Designing a nanobody against Kitasatospora N-acetylglutamate synthase

The surface covered by this nanobody was a stretch of beta strands and adjoining loops on N-acetylglutamate synthase from an unclassified Kitasatospora. Aromatic and aliphatic side chains lay among charged ones there, and the starting binder reached them mainly through its third complementarity-determining loop, CDR3.

Target sequence: MNPRHLDYDGRRFHAPDGDRRTVAVYHQQDDLVWGEITGGAIRRGWTAGTRQPDGTLAMGYTFVLTTGEVVCGHTRNTPSLTPDGRIRLQETWHRYGPHPTTGTSTIEEITP

Starting nanobody: QVKLQESGGGLVQPGESLTLSCAVSVRSLIFKSMGWYRQAPGKQREMVASISSGGSTNYLDSVKGRFTVSRDNTKNTVKLQMNSLKPEDTAIYYCNALLRVPSSDIDYWGQGTQVTVSS

Structure prediction before any mutation:
């Protein structure tokens, strides 16, 4: 499978090393990718961006946490495939706001 | 607002023990990790001990065998048992909690508690 042309539409993700109650549902139209995130610490969350020519995703996000905090940022997501064909995204993210910070994380498609 | 409040610091003699405790103002969050950092005057803040939600621990080499971190996920508290204290352990100790959300990690920090081991 060619990661540069992965189809994200209808795929569901969680962080395997985080709170698995938090689920992201991705959608896609052409190179436009967007998603909704809910559960765990997230009251409501959204992400949107584009699949780049090299297959990475350039995504912006906004989360409203159950605490009332608003978290915004940008991430560059690099896809790979698990042995059973599920999508794994390595995220290099940049959080905006009064204490900007950077980091990495992984989300992985939930087994159907 | 998430607030972390440390307690248990103080002035002690070498070889004595202290227990630091940290309470988080909200109980509904599951933190990926909680732990303790310290900063002595003129030095960089350094990780002392961390503990994951599943109980896996990590320690600064110089405190292994002397310090023990533990957490109570029901109360969202983290504790640091400090035995055999030495003057080089003198620092402000900060509680830390890491909340992982997709495409971001969020660190929460306490204001710190002073530990002083007399020389």
């Amino acid at each position: 499978m060619n990661p540069r042309h992965l189809d994200y539409d209808g795929r569901r993700f969680h962080a395997p090393d985080g709170d698995r109650r938090t689920v992201a549902v991705y959608h896609q139209q052409d190179d436009l990718v967007w998603g909704e995130i809910t559960g765990g610490a997230i009251r409501r969350g959204w992400t949107a961006g584009t699949r780049q020519p090299d297959g990475t995703l350039a995504m912006g996000y906004t989360f409203v946490l159950t605490t009332g905090e608003v978290v915004c940022g940008h991430t560059r997501n690099t896809p790979s495939l698990t042995p059973d064909g599920r999508i794994r995204l390595q995220e290099t993210w940049h959080r905006y706001g009064p204490h900007p910070t950077t980091g990495t994380s992984t989300i992985e498609e939930i087994t159907p | 607002q998430v607030k972390l409040q440390e307690s248990g610091g103080g002035l002690v003699q070498p070889g004595e023990s202290l227990t630091l405790s940290c309470a988080v103002s909200v109980r509904s969050l599951i933190f990926k990790s909680m732990g303790w950092y310290r900063q002595a005057p003129g030095k960089q803040r350094e990780m002392v001990a961390s503990i994951s939600s599943g109980g896996s621990t990590n320690y600064l080499d110089s405190v292994k065998g002397r310090f023990t971190v533990s957490r109570d996920n029901t109360k969202n508290t983290v504790k640091l048992q400090m035995n055999s204290l030495k003057p080089e352990d003198t620092a402000i100790y900060y509680c830390n909690a890491l909340l992982r959300v997709p495409s971001s990690d969020i660190d929460y920090w306490g204001q710190g508690t002073q530990v002083t081991v007399s020389s």

Residues are numbered sequentially along each chain, without an antibody scheme, and all edits were made in the binder. Every structure and outcome here was computed, so each is a plausible prediction that no experiment has checked.

1. Ser104His reduced predicted binding relative to the starting design. Serine had rested against target Tyr61, whereas the mutant could not be placed reliably, leaving the cause unclear.

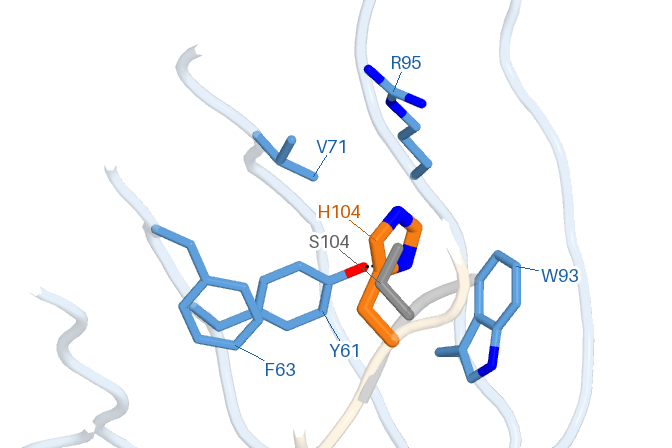
Ser104His, with the old side chain gray, the new one orange, and target residues including Tyr61, Phe63 and Trp93 blue. Each close-up shows one of several predicted models, with close polar atoms joined by dashes; only those that persist from model to model count as bonds in the text.

2. Pro102Arg/Ser104Pro scored far below the running best. In CDR3, Pro102 had lain against target Thr22 and Ile42, and Ser104 against target Tyr61. The mutant had no dependable placement, and neither edit could be blamed separately.

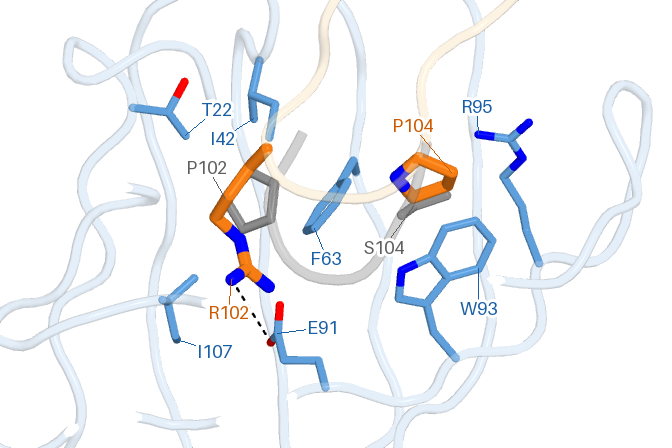
Pro102Arg/Ser104Pro with target Thr22, Ile42, Phe63 and Trp93.

3. Ile30Leu, in CDR1, left predicted binding essentially unchanged. Isoleucine had only grazed target Asp19 and Arg21, and leucine made no lasting contact, so little seemed at stake.

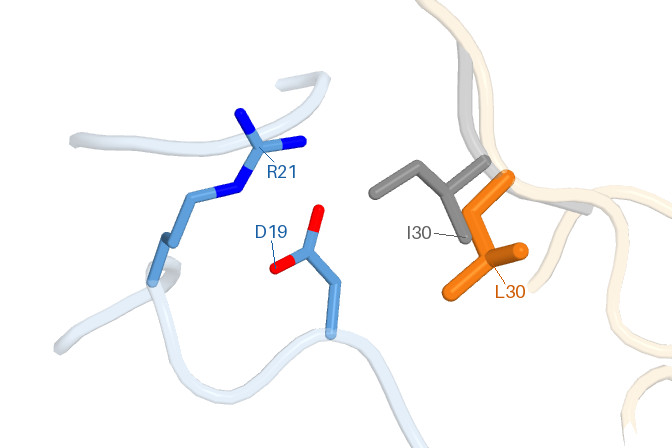
Ile30Leu with target Asp19 and Arg21.

4. With Tyr108Arg, predicted binding was reduced. This CDR3 tyrosine had leaned on target Glu69 and hydrogen-bonded to it. Arginine could in principle pair with glutamate, but no reliable bound arrangement emerged.

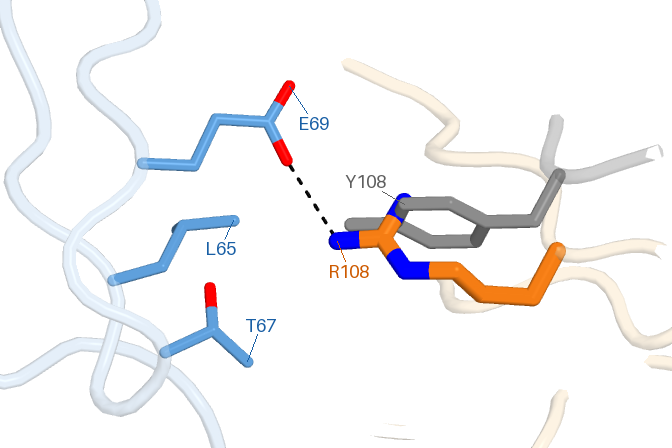
Tyr108Arg with target Leu65, Thr67 and Glu69.

5. Ile106Met scored level with the running best and was not kept. Methionine settled against target Leu65, Val71 and Arg95, which the CDR3 isoleucine had only brushed, and binder Ser103 gained a backbone hydrogen bond to target Ser105. The added contact brought no evident benefit.

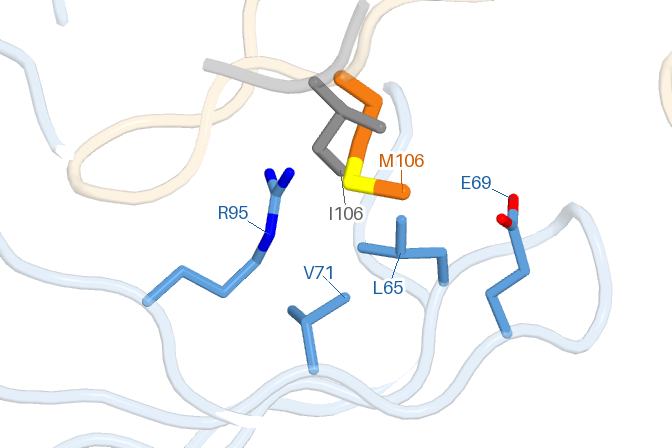
Ile106Met with target Leu65, Val71 and Arg95.

6. Asp105Glu improved predicted binding and became the running best. Both CDR3 residues lay against target Trp93 and made a backbone hydrogen bond to target Arg95, so their own contacts did not explain the gain. The longer side chain may have adjusted the loop, since binder Pro102 now reached target Phe63.

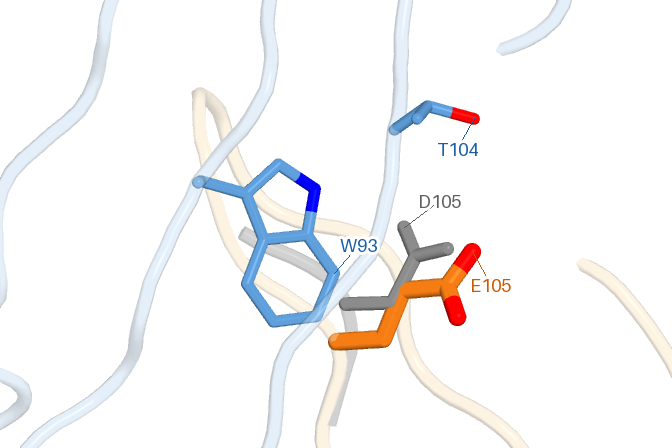
Asp105Glu with target Trp93 and Thr104.

7. Arg100Gly made no appreciable difference to predicted binding and was dropped. Neither residue held a steady contact with the target from this CDR3 position.

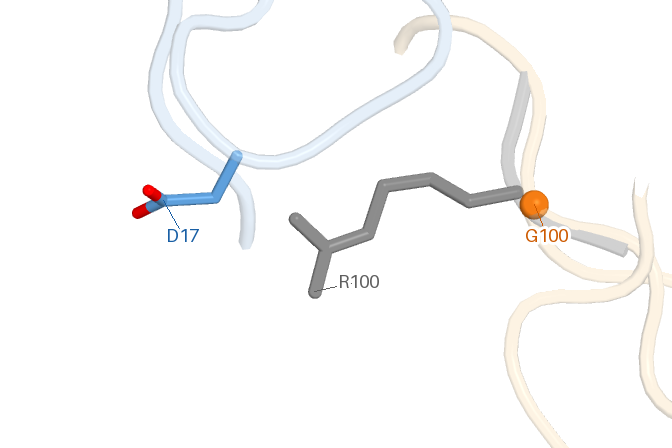
Arg100Gly with target Asp17.

8. The Ser103Val mutant scored below the running best. Valine touched more of the target, including Phe63 and Thr75, but lacked the hydroxyl that had hydrogen-bonded to target Glu91. Binder Val101, Ser104 and Ile106 also lost packing, suggesting that the branched side chain unsettled its neighbours.

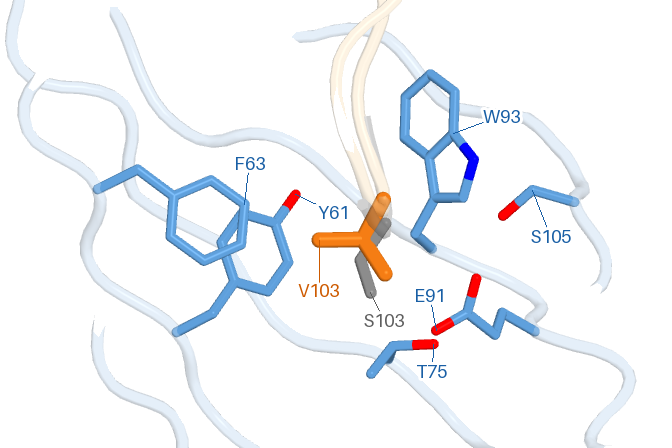
Ser103Val with target Tyr61, Phe63, Thr75 and Glu91.

9. Pro102Tyr scored above the running best and was carried forward. Tyrosine kept proline's contacts with target Thr22, Ile42 and Phe63, extended to His14, Ile37 and Ile107, and formed a backbone-to-backbone hydrogen bond with target Asp19. The large ring probably filled this mostly nonpolar patch better. The binder also shifted: its Ser103 left target Tyr61 and bonded to target Ser105, while its Ser104 met target Trp93.

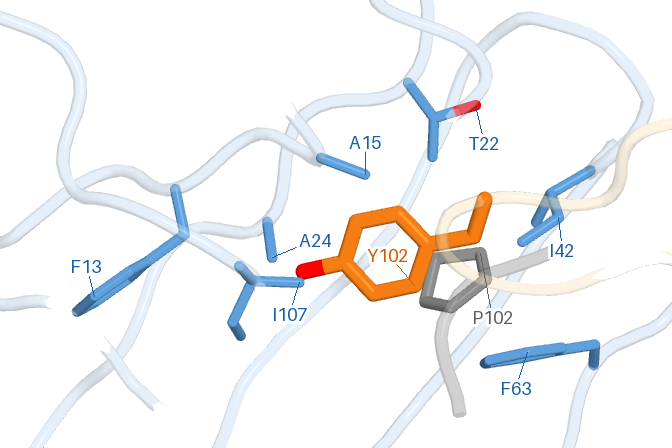
Pro102Tyr with target Thr22, Ile42, Phe63 and Ile107.

10. Leu29Gln/Ile106Trp sharply reduced predicted binding. In CDR1, glutamine turned a faint contact with target Thr66 into a hydrogen bond. Tryptophan kept isoleucine's contact with target His99 and added Leu65, Val71 and Arg95. However, binder Val101 lost target Phe63, and binder Glu105 lost its backbone bond to target Arg95. The added bulk may have displaced CDR3, although the edits were not tested apart.

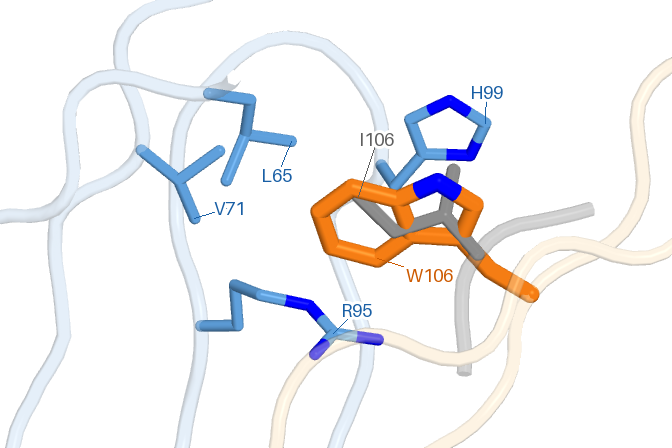
Ile106Trp with target Leu65, Val71, Arg95 and His99.

11. Predicted binding was about unchanged by Arg100Ser, and the running best stayed. Arginine had skimmed target Gly18, Asp19 and Ala41, while serine held no contact. Gains and losses elsewhere perhaps cancelled, as binder Tyr102 acquired a hydrogen bond to target Tyr26 but lost the one to Asp19.

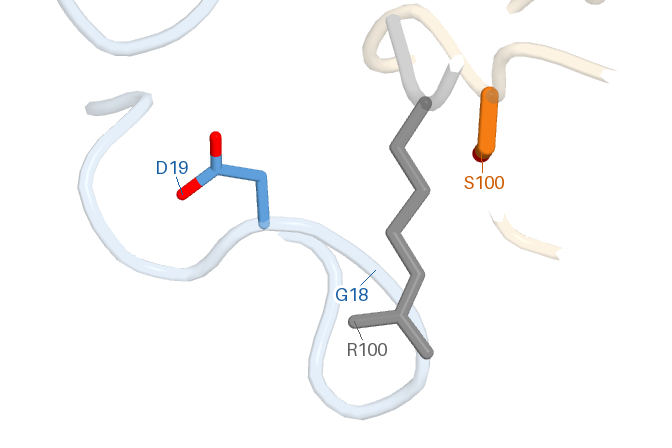
Arg100Ser with target Gly18 and Asp19.

12. Tyr102Gly/Ser104Trp fell below the running best. Glycine preserved the backbone bond to target Asp19 but gave up all the ring's packing. Tryptophan spread beyond target Trp93 to Tyr61, Phe63, Val71 and Arg95, while binder Val101 lost target Phe63. Either edit could have been responsible.

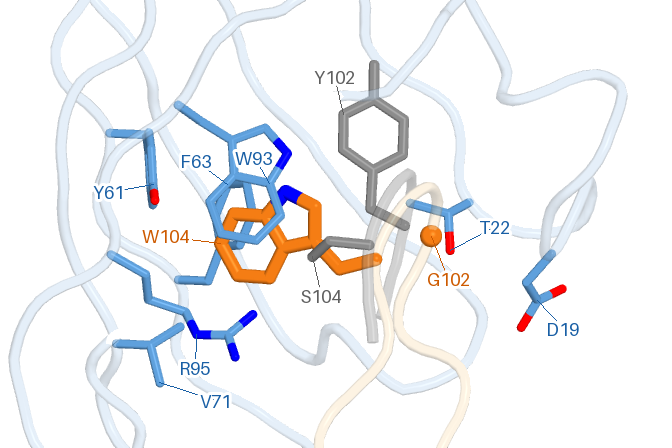
Tyr102Gly/Ser104Trp with target Asp19, Tyr61, Phe63 and Trp93.

13. Arg100Ser/Ser104His improved predicted binding, and both edits entered the running best. Ser100 rested on target Asp19. His104 retained serine's contact with target Trp93, added Tyr61 and Phe63, and hydrogen-bonded to target Arg95, as suits a compact ring with polar nitrogens. Because Arg100Ser alone had been neutral, histidine probably supplied the gain, alone or together with Ser100. The same histidine had scored poorly in the starting design, so its value apparently depended on the surrounding loop.

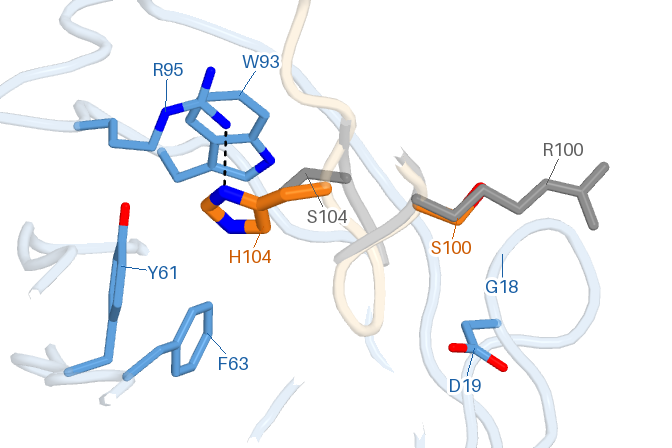
Arg100Ser/Ser104His with target Asp19, Tyr61, Phe63, Trp93 and Arg95.

14. His104Trp/Asp107Gly scored below the running best. Tryptophan added target Val71 but lost histidine's hydrogen bond to target Arg95, and binder Val101 came away from target Phe63 and Leu65. Binder position 107 only brushed target His99 before and after. Crowding by tryptophan was plausible, but glycine might also have loosened the loop.

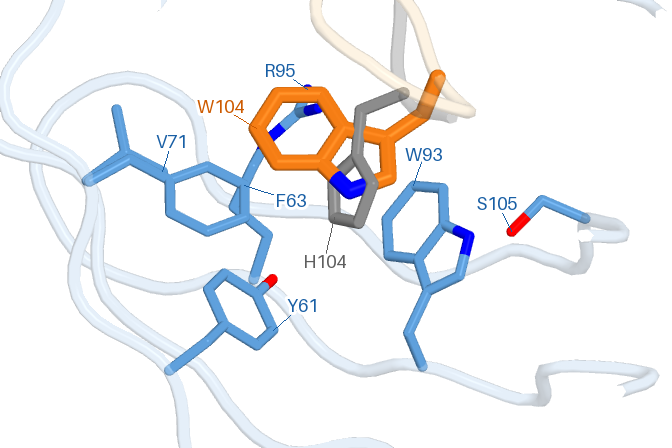
His104Trp with target Phe63, Val71, Trp93 and Arg95.

15. Ser103Met left predicted binding roughly unchanged and was not adopted. Hydrogen bonds to target Glu91 and Ser105 gave way to packing against target Tyr61, Phe63 and Ser105. Flexible methionine may have compensated where branched valine could not, though the surrounding loop had changed in between.

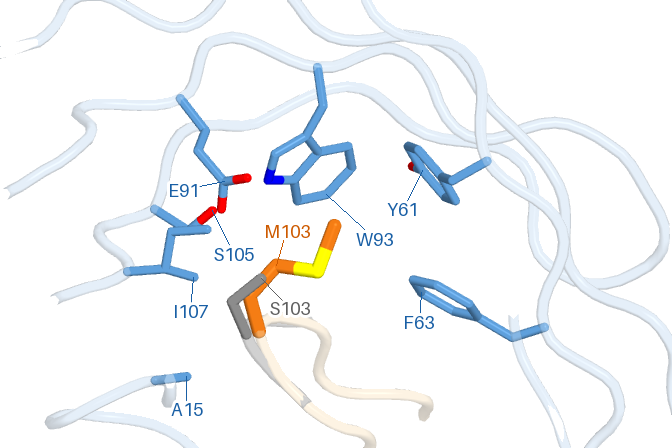
Ser103Met with target Tyr61, Phe63, Glu91 and Ser105.

16. Tyr108Gly reduced predicted binding. Glycine replaced neither the hydrogen bond to target Glu69 nor the packing against target Glu69 and His99, and binder Leu29 and Leu99 lost contacts too. Together with the arginine mutant, this suggested that tyrosine anchored this part of the interface.

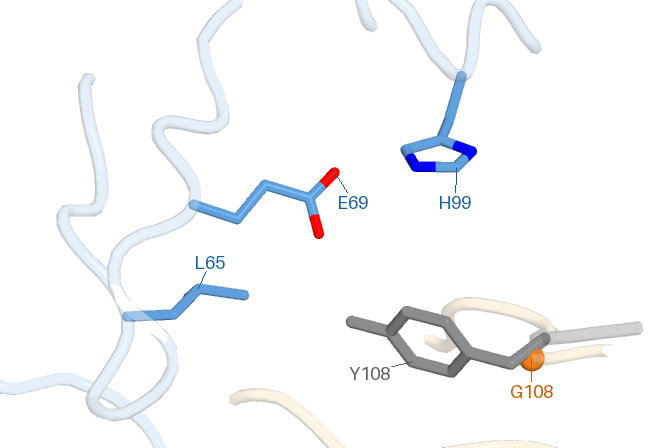
Tyr108Gly with target Leu65, Glu69 and His99.

17. Val101Pro came in below the running best. Proline kept target Ile42 and Leu65 and gained a backbone bond to target Thr22, but lost Phe63. The hydrogen bonds from binder Tyr102 to target Asp19 and from binder His104 to target Arg95 also disappeared, perhaps because proline constrained the CDR3 backbone.

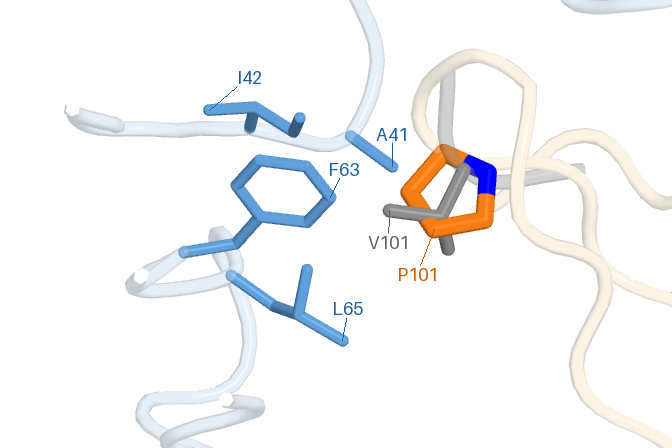
Val101Pro with target Ile42, Phe63 and Leu65.

The overall best was mutant 13, carrying Arg100Ser/Pro102Tyr/Ser104His/Asp105Glu. It scored far above the start, and its interface was predicted with confidence.

Final nanobody: QVKLQESGGGLVQPGESLTLSCAVSVRSLIFKSMGWYRQAPGKQREMVASISSGGSTNYLDSVKGRFTVSRDNTKNTVKLQMNSLKPEDTAIYYCNALLSVYSHEIDYWGQGTQVTVSS

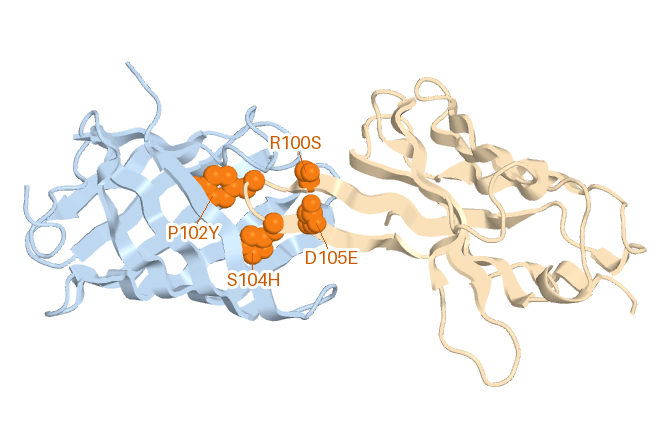
The final complex, with the target pale blue, the binder pale orange, and the side chains changed from the start as orange spheres.

The predictions favored an interface carried by CDR3. They preferred tyrosine at binder position 102, against target His14, Ile37, Phe63 and Ile107, next to valine at 101, against target Ile42, Phe63 and Leu65. In that setting, histidine at binder 104 suited the target's aromatic cluster and Arg95. Glutamate was preferred to aspartate at binder 105, and tyrosine at 108 offered both a ring and a hydrogen bond to target Glu69. Binder position 103 accepted serine or methionine, while 30 and 100 tolerated the replacements tried.

The predictions disfavored proline at binder 101, valine at 103, and arginine or glycine at 108. Mutants with tryptophan at 104 or 106 also scored lower, though each carried another edit. Extra contact at one position was generally a poor trade when it cost neighbouring residues their hold on the target.